Antibody substitutions against a Bacillales helix-turn-helix protein

The target was a helix-turn-helix domain-containing protein from Bacillales, possibly a single domain of it: MSVKQSKKRYAVRVDHDLLEKCARNRELSKKAYRVLLYLLTIADSKEVTEISQKIIADEIDMDKTSVSLALKELKLEGIIEHFPYSQHIMFVNIDEEEEEYL

The starting antibody Fv, with VH and VL each numbered sequentially, was: VH: DVQLKQSGSSLVQPSQSLSVTCTVSGFSLAYSTIHWVRQSPGKGLEWLGVIYSPGRTYYNAAFISRLSITKDNSKSQVFFKMNSLQARDTAIYYCARFSLNIDNKYENHYWGQGTSVTVSS VL: DIQVTQTPSSLSASLGGKVTITCKTSQDIEKLLAWYQHKPGKGPRLLIHYASRLQPGIPSRFSGSGSGRDYSFSISNLEPEDIATYYCLQLNDGLTFGGGTKLEIK

The two are predicted to dock like this:
Amino acid sequence: MSVKQSKKRYAVRVDHDLLEKCARNRELSKKAYRVLLYLLTIADSKEVTEISQKIIADEIDMDKTSVSLALKELKLEGIIEHFPYSQHIMFVNIDEEEEEYL
Amino acid sequence: DVQLKQSGSSLVQPSQSLSVTCTVSGFSLAYSTIHWVRQSPGKGLEWLGVIYSPGRTYYNAAFISRLSITKDNSKSQVFFKMNSLQARDTAIYYCARFSLNIDNKYENHYWGQGTSVTVSS
Amino acid sequence: DIQVTQTPSSLSASLGGKVTITCKTSQDIEKLLAWYQHKPGKGPRLLIHYASRLQPGIPSRFSGSGSGRDYSFSISNLEPEDIATYYCLQLNDGLTFGGGTKLEIK
């Protein structure tokens, strides 16, 4: 299996509404934000494939237990869906309701 | 200053629907997640479902066919609807906000005051 | 779904005594377990999070411990206001409450 489904990028496109909701969420830990930022750098559209907690831990120099807990925070807040057996993370889809962002 | 205020108690006839409104204050509903939980004499506390900040919902499998959670961010209100109530659905229904934060020494868990629902025979 | 088995379902103890409540889970929940107190006419009150971390304002006579699949909650020096039903909640994958423990004091 290969971690490298994404190409090196000068910049990354991120859904504005996802970023705003995360930035305004008062319950996320610093470690959860670090994991979130890393996942966004390697996401293809709204998902990350061929990913494991060990890969994330190694890439951002964070212990595996903290990565596991950070992912659980993101899942509880509804920011991600996590499928560890298929090594797959999806960012939760943003509805087209623009009123949520006004 | 964080509050979750629920609509009042209901007496419901069998097979009818329950509607409960949860009005939040002290935080932005648009950027927050709200859960629904009930407490019944026979089963204690049961998780029913969740609505996330973008509006996506997930429901307890036992309730998915008759449960609907929606919201109106501009009114800071979450709407809980459950259809086809029976006597076993007599319970206190709560809206709640749960969190996990591995860096904090404490967690912010907030509950509404509860809505007592009685299903008469 | 993660199953949670809470024991015992009821307890009777003397003032000043100690009680212990256990929650067992069907899989490792990485200490993502909370303990709640629930009294009639009031909403559930969070006592302990992350298996052992006491919430602000909760007396130190309340304690929690455990890891993996096995968790315990204790109340020392029981007081009349401790009459309540106590629940654990796992937050590792979805939310699952234990069946509850009704505490009575004689």
């Amino acid at each position: 299996m290969s971690v490298k489904q994404s190409k090196k990028r000068y910049a990354v496109r991120v859904d504005h509404d996802l970023l705003e909701k995360c930035a305004r969420n008062r319950e996320l830990s610093k470690k959860a934000y670090r994991v979130l930022l890393y996942l966004l750098t390697i996401a293809d559209s709204k998902e990350v494939t061929e990913i494991s907690q060990k890969i994330i831990a190694d890439e951002i120099d964070m212990d595996k237990t903290s990565v596991s807990l950070a992912l659980k925070e993101l899942k509880l807040e509804g920011i991600i869906e996590h499928f560890p057996y298929s090594q797959h993370i999806m960012f939760v889809n943003i509805d087209e309701e623009e009123e949520e962002y006004l | 200053d964080v509050q979750l205020k629920q609509s009042g108690s209901s007496l419901v006839q069998p097979s009818q629907s329950l509607s409960v409104t949860c009005t939040v204050s002290g935080f932005s509903l648009a950027y927050s997640t709200i859960h629904w939980v009930r407490q019944s004499p026979g089963k204690g506390l049961e998780w029913l479902g969740v609505i996330y900040s973008p509006g996506r919902t997930y429901y307890n499998a036992a309730f998915i066919s008759r449960l609907s959670i929606t919201k109106d961010n501009s009114k800071s209100q979450v709407f809980f609807k459950m259809n086809s109530l029976q006597a076993r659905d007599t319970a206190i229904y709560y809206c709640a906000r749960f969190s996990l934060n591995i860096d904090n020494k404490y967690e912010n868990h907030y509950w509404g005051q509860g809505t007592s629902v009685t299903v008469s025979s | 779904d993660i199953q949670v088995t809470q024991t015992p379902s009821s307890l009777s103890a003397s003032l000043g005594g100690k009680v212990t409540i256990t929650c067992k889970t069907s899989q490792d929940i990485e200490k993502l377990l909370a303990w709640y107190q629930h009294k009639p006419g009031k909403g559930p009150r969070l006592l302990i999070h992350y298996a052992s971390r006491l919430q602000p304002g909760i007396p130190s006579r309340f304690s929690g411990s455990g890891s993996g699949r096995d968790y315990s909650f204790s109340i020392s020096n029981l007081e009349p206001e401790d009459i309540a039903t106590y629940y654990c909640l796992q937050l590792n994958d979805g939310l699952t409450f234990g069946g509850g423990t009704k505490l009575e004091i004689k």

Every structure and binding outcome here came from prediction, and nothing was measured.

The first variant, VH p.Tyr52His + p.Asn101Tyr, was predicted to be neutral against the starting design, which remained the template. VH His52 lay against target Glu77 and Gly78 as the tyrosine had. VH Asn101 had hydrogen-bonded to the backbone of target Glu27 and Leu28, whereas Tyr101 rested along Glu27, Leu28 and Ser29. The broader packing may have compensated for the lost bonds.

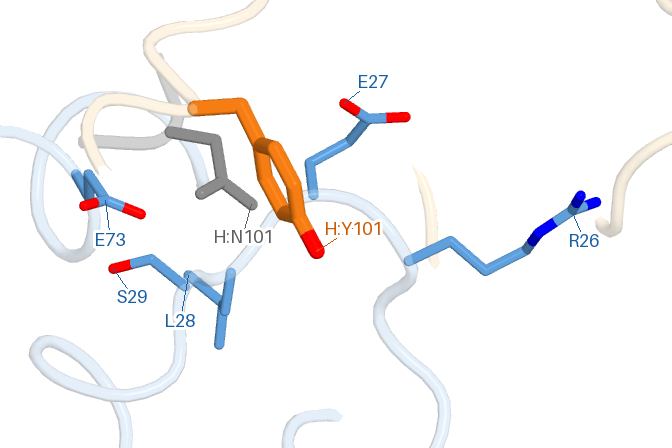
VH p.Asn101Tyr is shown with target Arg26, Glu27, Leu28, Ser29 and Glu73, with the old side chain gray, the new one orange and the target residues blue. Throughout, dashed lines are the polar contacts of just the one model drawn; the description keeps to bonds found in a majority of the models.

VH p.Ser99Met + VL p.Leu91Glu was predicted to be strongly deleterious. VH Ser99 had fitted against target Glu27 and hydrogen-bonded to it, while VL Leu91 had grazed target Leu76. The variant could not be placed reliably on the target. Methionine is larger than serine and lacks its hydroxyl, and glutamate would bring charge near a hydrophobic side chain, so either could have been responsible.

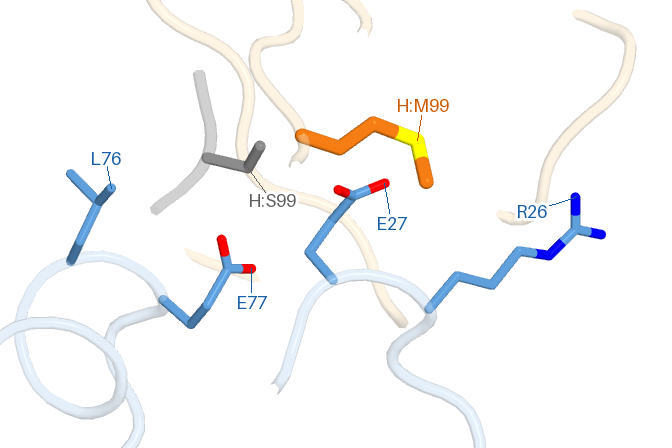
VH p.Ser99Met is overlaid on the template's pose beside target Arg26, Glu27, Leu76 and Glu77.

For VH p.Ser99His + VL p.Asn92Tyr, the prediction was also strongly deleterious. No dependable binding pose emerged. Both substitutions put rings in place of small hydrogen-bonding residues, VH Ser99 at target Glu27 and VL Asn92 at target Lys72. Two setbacks with larger residues at VH position 99 suggested limited room there, although neither substitution was tested alone.

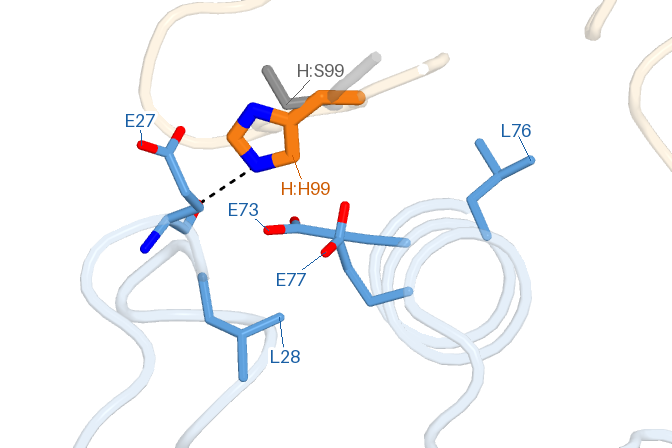
VH p.Ser99His appears with target Glu27, Leu28, Glu73, Leu76 and Glu77.

Combining VH p.Pro54Lys + p.Arg97Gln + VL p.Tyr50Phe was predicted to be severely deleterious, and left the complex uncertain. VH Pro54 had rested on target Lys21, where another lysine might be repelled. VH Arg97 had lightly contacted target Asn25, Glu27 and Glu77, so glutamine removed a positive charge near two acids. VL Tyr50 had leaned on target Leu69, a contact phenylalanine could in principle preserve.

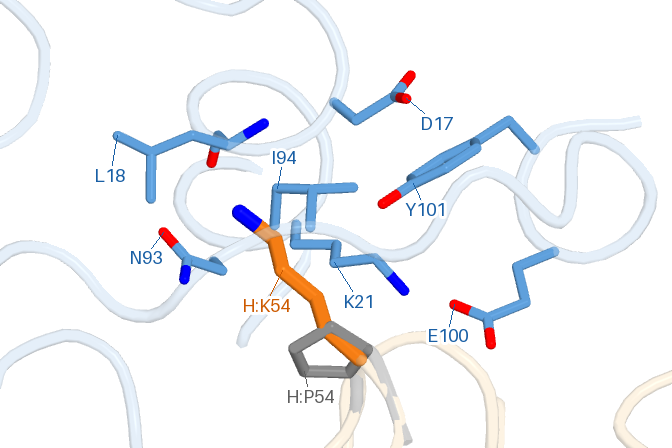
VH p.Pro54Lys is overlaid on the template's pose with target Asp17, Leu18, Lys21, Asn93, Ile94, Glu100 and Tyr101.

The variant VH p.Tyr31Phe + p.Ser99Met was predicted to be strongly deleterious. It removed two hydroxyls, from VH Tyr31, which had hydrogen-bonded to target Glu20, and from VH Ser99, the partner of target Glu27. Without a trustworthy pose, the new contacts were unknown, and the harm could have come from either site.

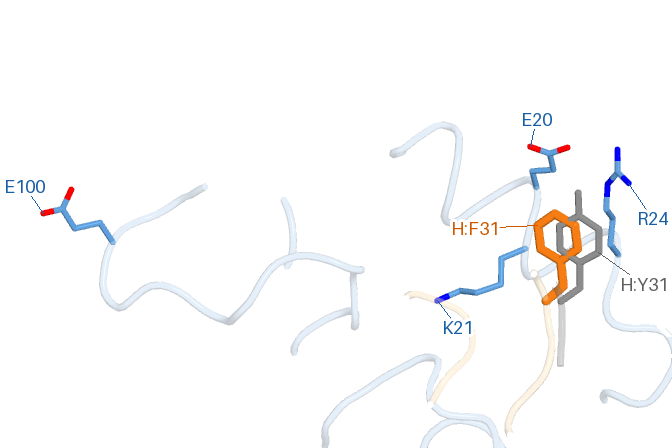
VH p.Tyr31Phe is drawn beside target Glu20, Lys21, Arg24 and Glu100.

VH p.Thr33Pro + p.Arg56Ile was predicted to be beneficial and became the template. In CDR-H1, VH Pro33 packed against target Glu77, whose backbone the threonine had hydrogen-bonded. In CDR-H2, VH Ile56 gave up the salt bridge to target Glu81 and only brushed Val92. Elsewhere, VH Asn108 gained packing and a hydrogen bond with target Glu27. That gain, or a loop stiffened by proline, may have outweighed the lost polar contacts.

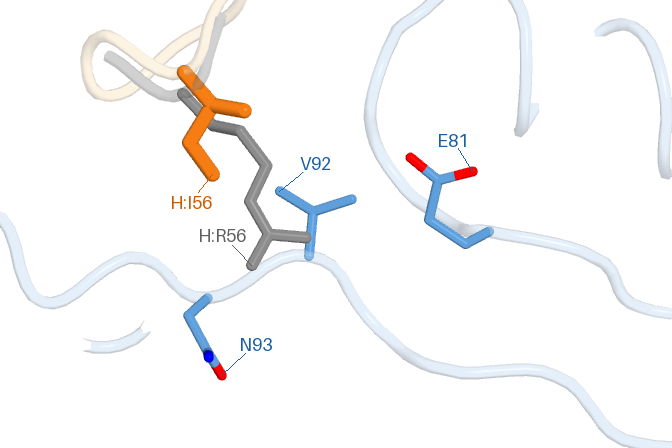
VH p.Arg56Ile is shown near target Glu81, Val92 and Asn93.

Next, VH p.Pro54Thr + p.Ile56Arg + p.Tyr58Lys was predicted to be beneficial, and all three CDR-H2 substitutions were carried forward. VH Lys58 replaced the tyrosine's hydrogen bond to target Glu81 with a salt bridge, and the restored VH Arg56 lightly touched Glu81 and Val92. VH Pro54 had by now settled against target Asn93, Ile94 and Glu96, and threonine kept the first two. Positive charge near Glu81 plausibly helped, even though VH Tyr31 lost target Glu20 and VH Asn101 lost its bond to the target Leu28 backbone.

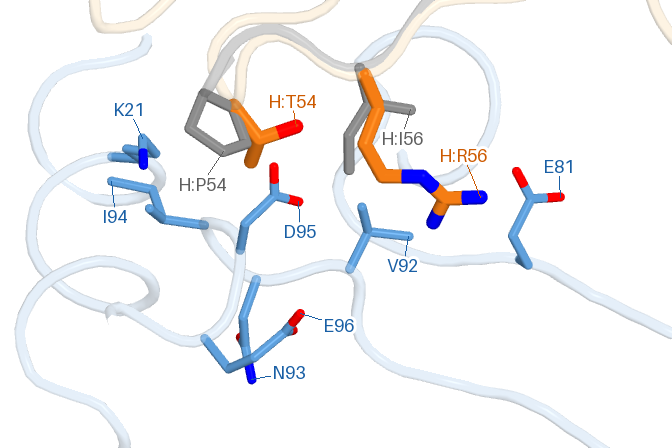
VH p.Pro54Thr + p.Ile56Arg appears with target Lys21, Glu81, Val92, Asn93, Ile94, Asp95 and Glu96.

With VH p.Pro33His + p.Asn108Gln, the predicted effect was strongly deleterious. In the template, VH Pro33 sat against target Glu77 and VH Asn108 only skimmed target Glu27. The variant had no reliable placement. Both replacements were larger, so crowding was possible, as was a change in loop shape without the proline.

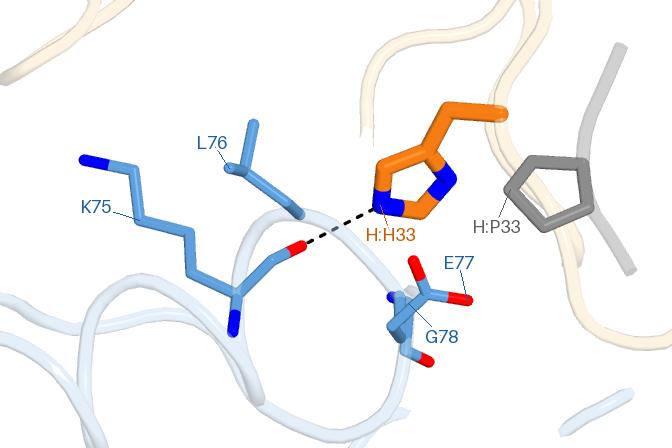
VH p.Pro33His is drawn with target Lys75, Leu76, Glu77 and Gly78.

VH p.Tyr31Ile + p.Ile102Phe + p.Asn108Asp was predicted to be deleterious. VH Ile31 contacted target Arg24 and Asn25, but lost the packing on Lys21 and the backbone hydrogen bond to Asn25. VH Phe102 kept target Leu69 and Glu73 while losing Lys31, Ser66 and a backbone hydrogen bond to Glu73. VH Asp108 placed a negative charge close to target Glu27, probably adding repulsion to these losses.

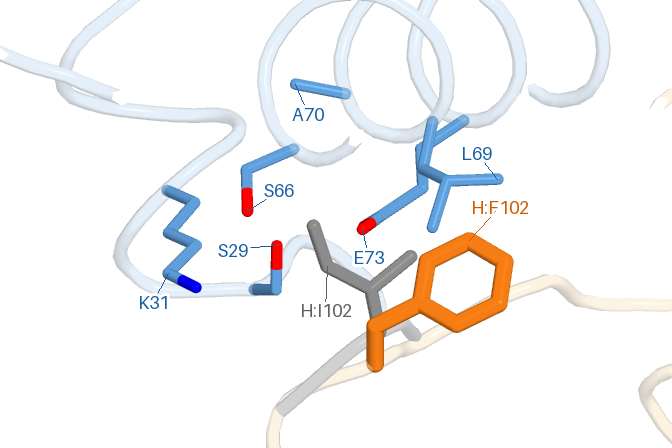
VH p.Ile102Phe is shown among target Ser29, Lys31, Ser66, Leu69, Ala70 and Glu73.

The pair VH p.Phe98Leu + VL p.Leu95Phe was likewise predicted to be deleterious. VH position 98 remained in marginal contact with target Leu76 and Glu77. VL Phe95 pressed against Leu76, which the leucine had scarcely reached, but VH Leu100 lost its own packing there. The new ring may have displaced an existing contact, leaving no net gain.

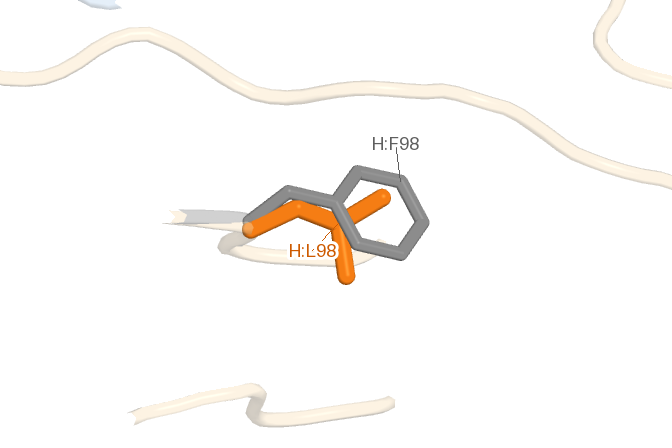
VH p.Phe98Leu is shown with no target residue near enough to draw.

A variant carrying VH p.Pro33Lys + p.Tyr52Glu + p.Arg97Leu was predicted to be severely deleterious. All three original residues had converged on target Glu77, VH Pro33 and Tyr52 by packing and VH Arg97 by a salt bridge. No convincing pose remained. Removing the arginine while adding an acid nearby probably made this region less hospitable to the target's glutamate, despite the new lysine.

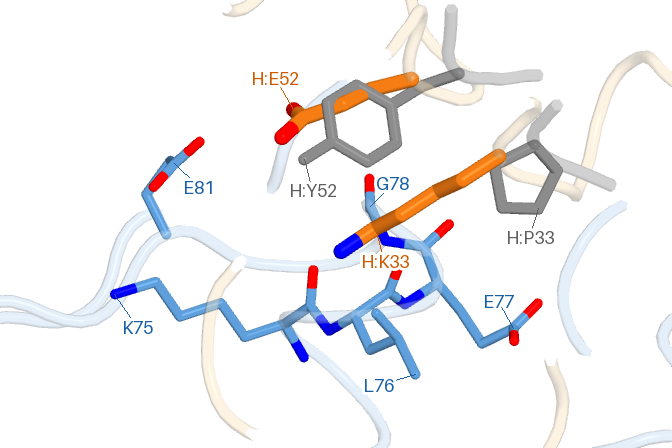
VH p.Pro33Lys + p.Tyr52Glu is overlaid on the template's pose beside target Lys75, Leu76, Glu77, Gly78 and Glu81.

The prediction for VH p.Ser53Gln + p.Phe98Arg + VL p.Tyr50Leu was strongly deleterious. VH Ser53 had grazed target Lys21, VH Phe98 had bordered target Leu76 and Glu77, and VL Tyr50 had rested on target Leu69. The two aromatic residues may have supported the binding loops, but the modelled complex was too uncertain to reveal a cause.

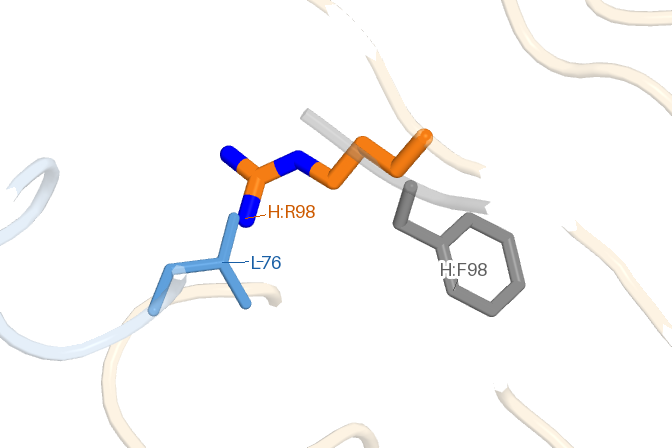
VH p.Phe98Arg is overlaid on the template's pose next to target Leu76.

VH p.Lys105Gly + p.Glu107Gln was predicted to be beneficial, giving a new template. Neither CDR-H3 position touched the target consistently before or after, so direct contacts did not explain the result. VH Tyr31 regained its packing and hydrogen bond with target Glu20, and VH Arg97 settled against target Glu27. Meanwhile VH Ile102 lost target Lys31 and its backbone bond to Glu73. An indirect effect on loop conformation was plausible.

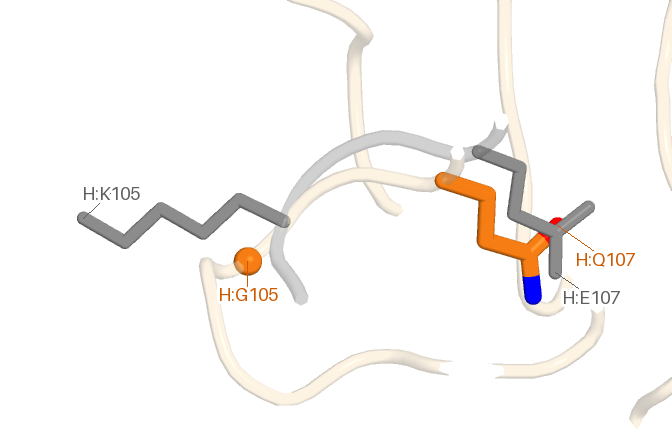
VH p.Lys105Gly + p.Glu107Gln is shown with no target residue near enough to draw.

On that template, VH p.Tyr52Arg + p.Arg97Leu was predicted to be strongly deleterious. VH Arg52 formed a salt bridge with target Glu81 but abandoned the tyrosine's packing on Glu77 and Gly78. VH Leu97 still touched target Glu27 but could not pair with the charge of Glu77, and VH Asn108 lost its hydrogen bond to Glu27. Another partner for the already engaged Glu81 apparently could not repay these losses.

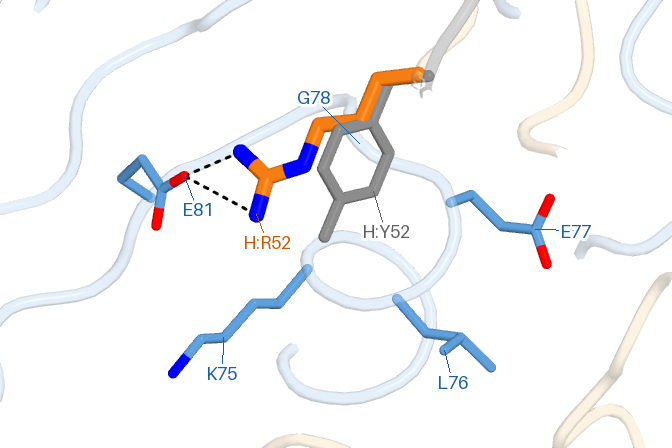
VH p.Tyr52Arg appears beside target Lys75, Leu76, Glu77, Gly78 and Glu81.

Restoring two starting residues with VH p.Pro33Thr + p.Thr54Pro was predicted to be severely deleterious. VH Thr33 recovered its hydrogen bond to the target Glu77 backbone, while VH Pro54 left target Asn93 and only skimmed Lys21 and Ile94. VH Arg97 exchanged packing on target Glu27 for a salt bridge, and VH Ile102 gained target Lys31 and Ala70, but VH Leu100 lost target Lys72 and Leu76. The lost packing may have mattered more than the added polar bonds.

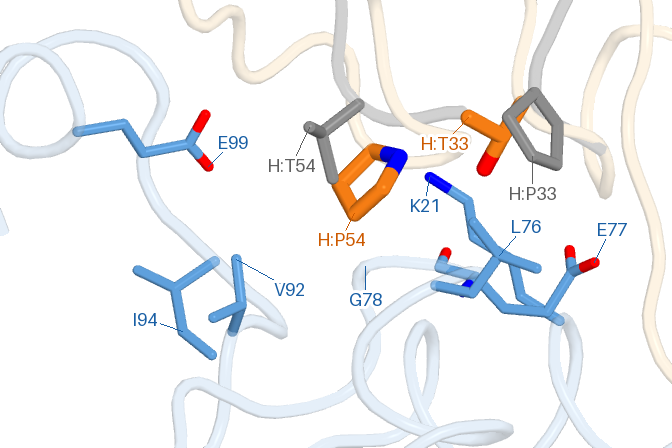
VH p.Pro33Thr + p.Thr54Pro is drawn with target Lys21, Leu76, Glu77, Gly78, Val92, Ile94 and Glu99.

For VH p.Tyr31Phe + p.Phe98His, the predicted effect was strongly deleterious. VH Phe31 still lay against target Glu20, Lys21 and Arg24, but the hydrogen bond to Glu20 and the backbone bond to Asn25 were gone. VH His98 kept only faint contact with target Leu76 and Glu77. VH Ile102 gained target Lys31 and Ala70, whereas VH Arg97 and Asn101 lost packing on target Glu27 and VH Leu100 lost Leu76. The missing hydroxyl, a disturbed CDR-H3 or both could have accounted for the result.

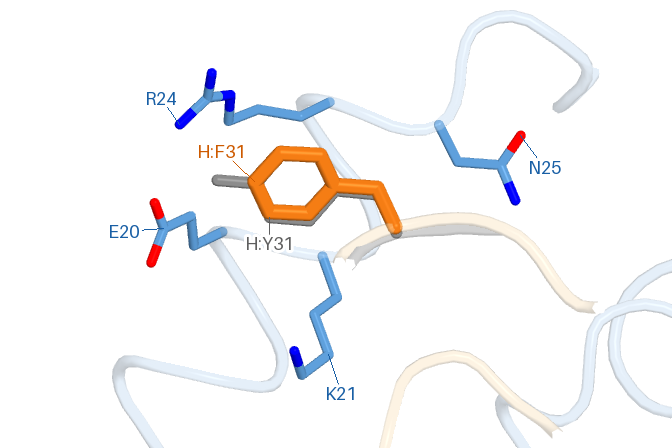
VH p.Tyr31Phe is shown with target Glu20, Lys21, Arg24 and Asn25.

The best design carried VH p.Thr33Pro + p.Pro54Thr + p.Tyr58Lys + p.Lys105Gly + p.Glu107Gln and was predicted to be far better than the start, with a confidently modelled interface: VH: DVQLKQSGSSLVQPSQSLSVTCTVSGFSLAYSPIHWVRQSPGKGLEWLGVIYSTGRTKYNAAFISRLSITKDNSKSQVFFKMNSLQARDTAIYYCARFSLNIDNGYQNHYWGQGTSVTVSS VL: DIQVTQTPSSLSASLGGKVTITCKTSQDIEKLLAWYQHKPGKGPRLLIHYASRLQPGIPSRFSGSGSGRDYSFSISNLEPEDIATYYCLQLNDGLTFGGGTKLEIK

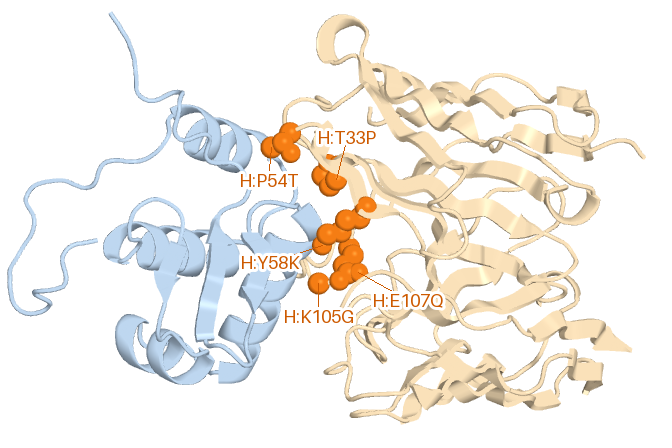
The whole final complex is shown with the target pale blue, the binder pale orange and the side chains that differ from the start as orange spheres.

The predictions favored a binder that met the target's acids with positive or hydrogen-bonding side chains. VH Arg56 and Lys58 paired with target Glu81, and VH Arg97 with target Glu77, against which VH Pro33 and a ring at VH position 52 also packed. Small polar VH Ser99 and Asn108 served target Glu27, and VH Tyr31 offered a hydroxyl to target Glu20 and a ring to Lys21 and Arg24. VH Thr54 lay against target Asn93. On the other side, VL Glu30, Asn92 and Asp93 met target Lys72 and Lys75, while aliphatic VH Leu100, VH Ile102 and VL Leu32 covered target Leu76 and Leu69.

The predictions disfavored variants that enlarged VH Ser99, replaced VH Tyr31, Pro33, Arg97 or Phe98, put an acid near target Glu27 or Glu77, or pulled VH Leu100 off target Leu76. They left room for change at VH position 101 and at the noncontacting VH positions 105 and 107. Because substitutions always came in combination, each single-position preference remained an inference.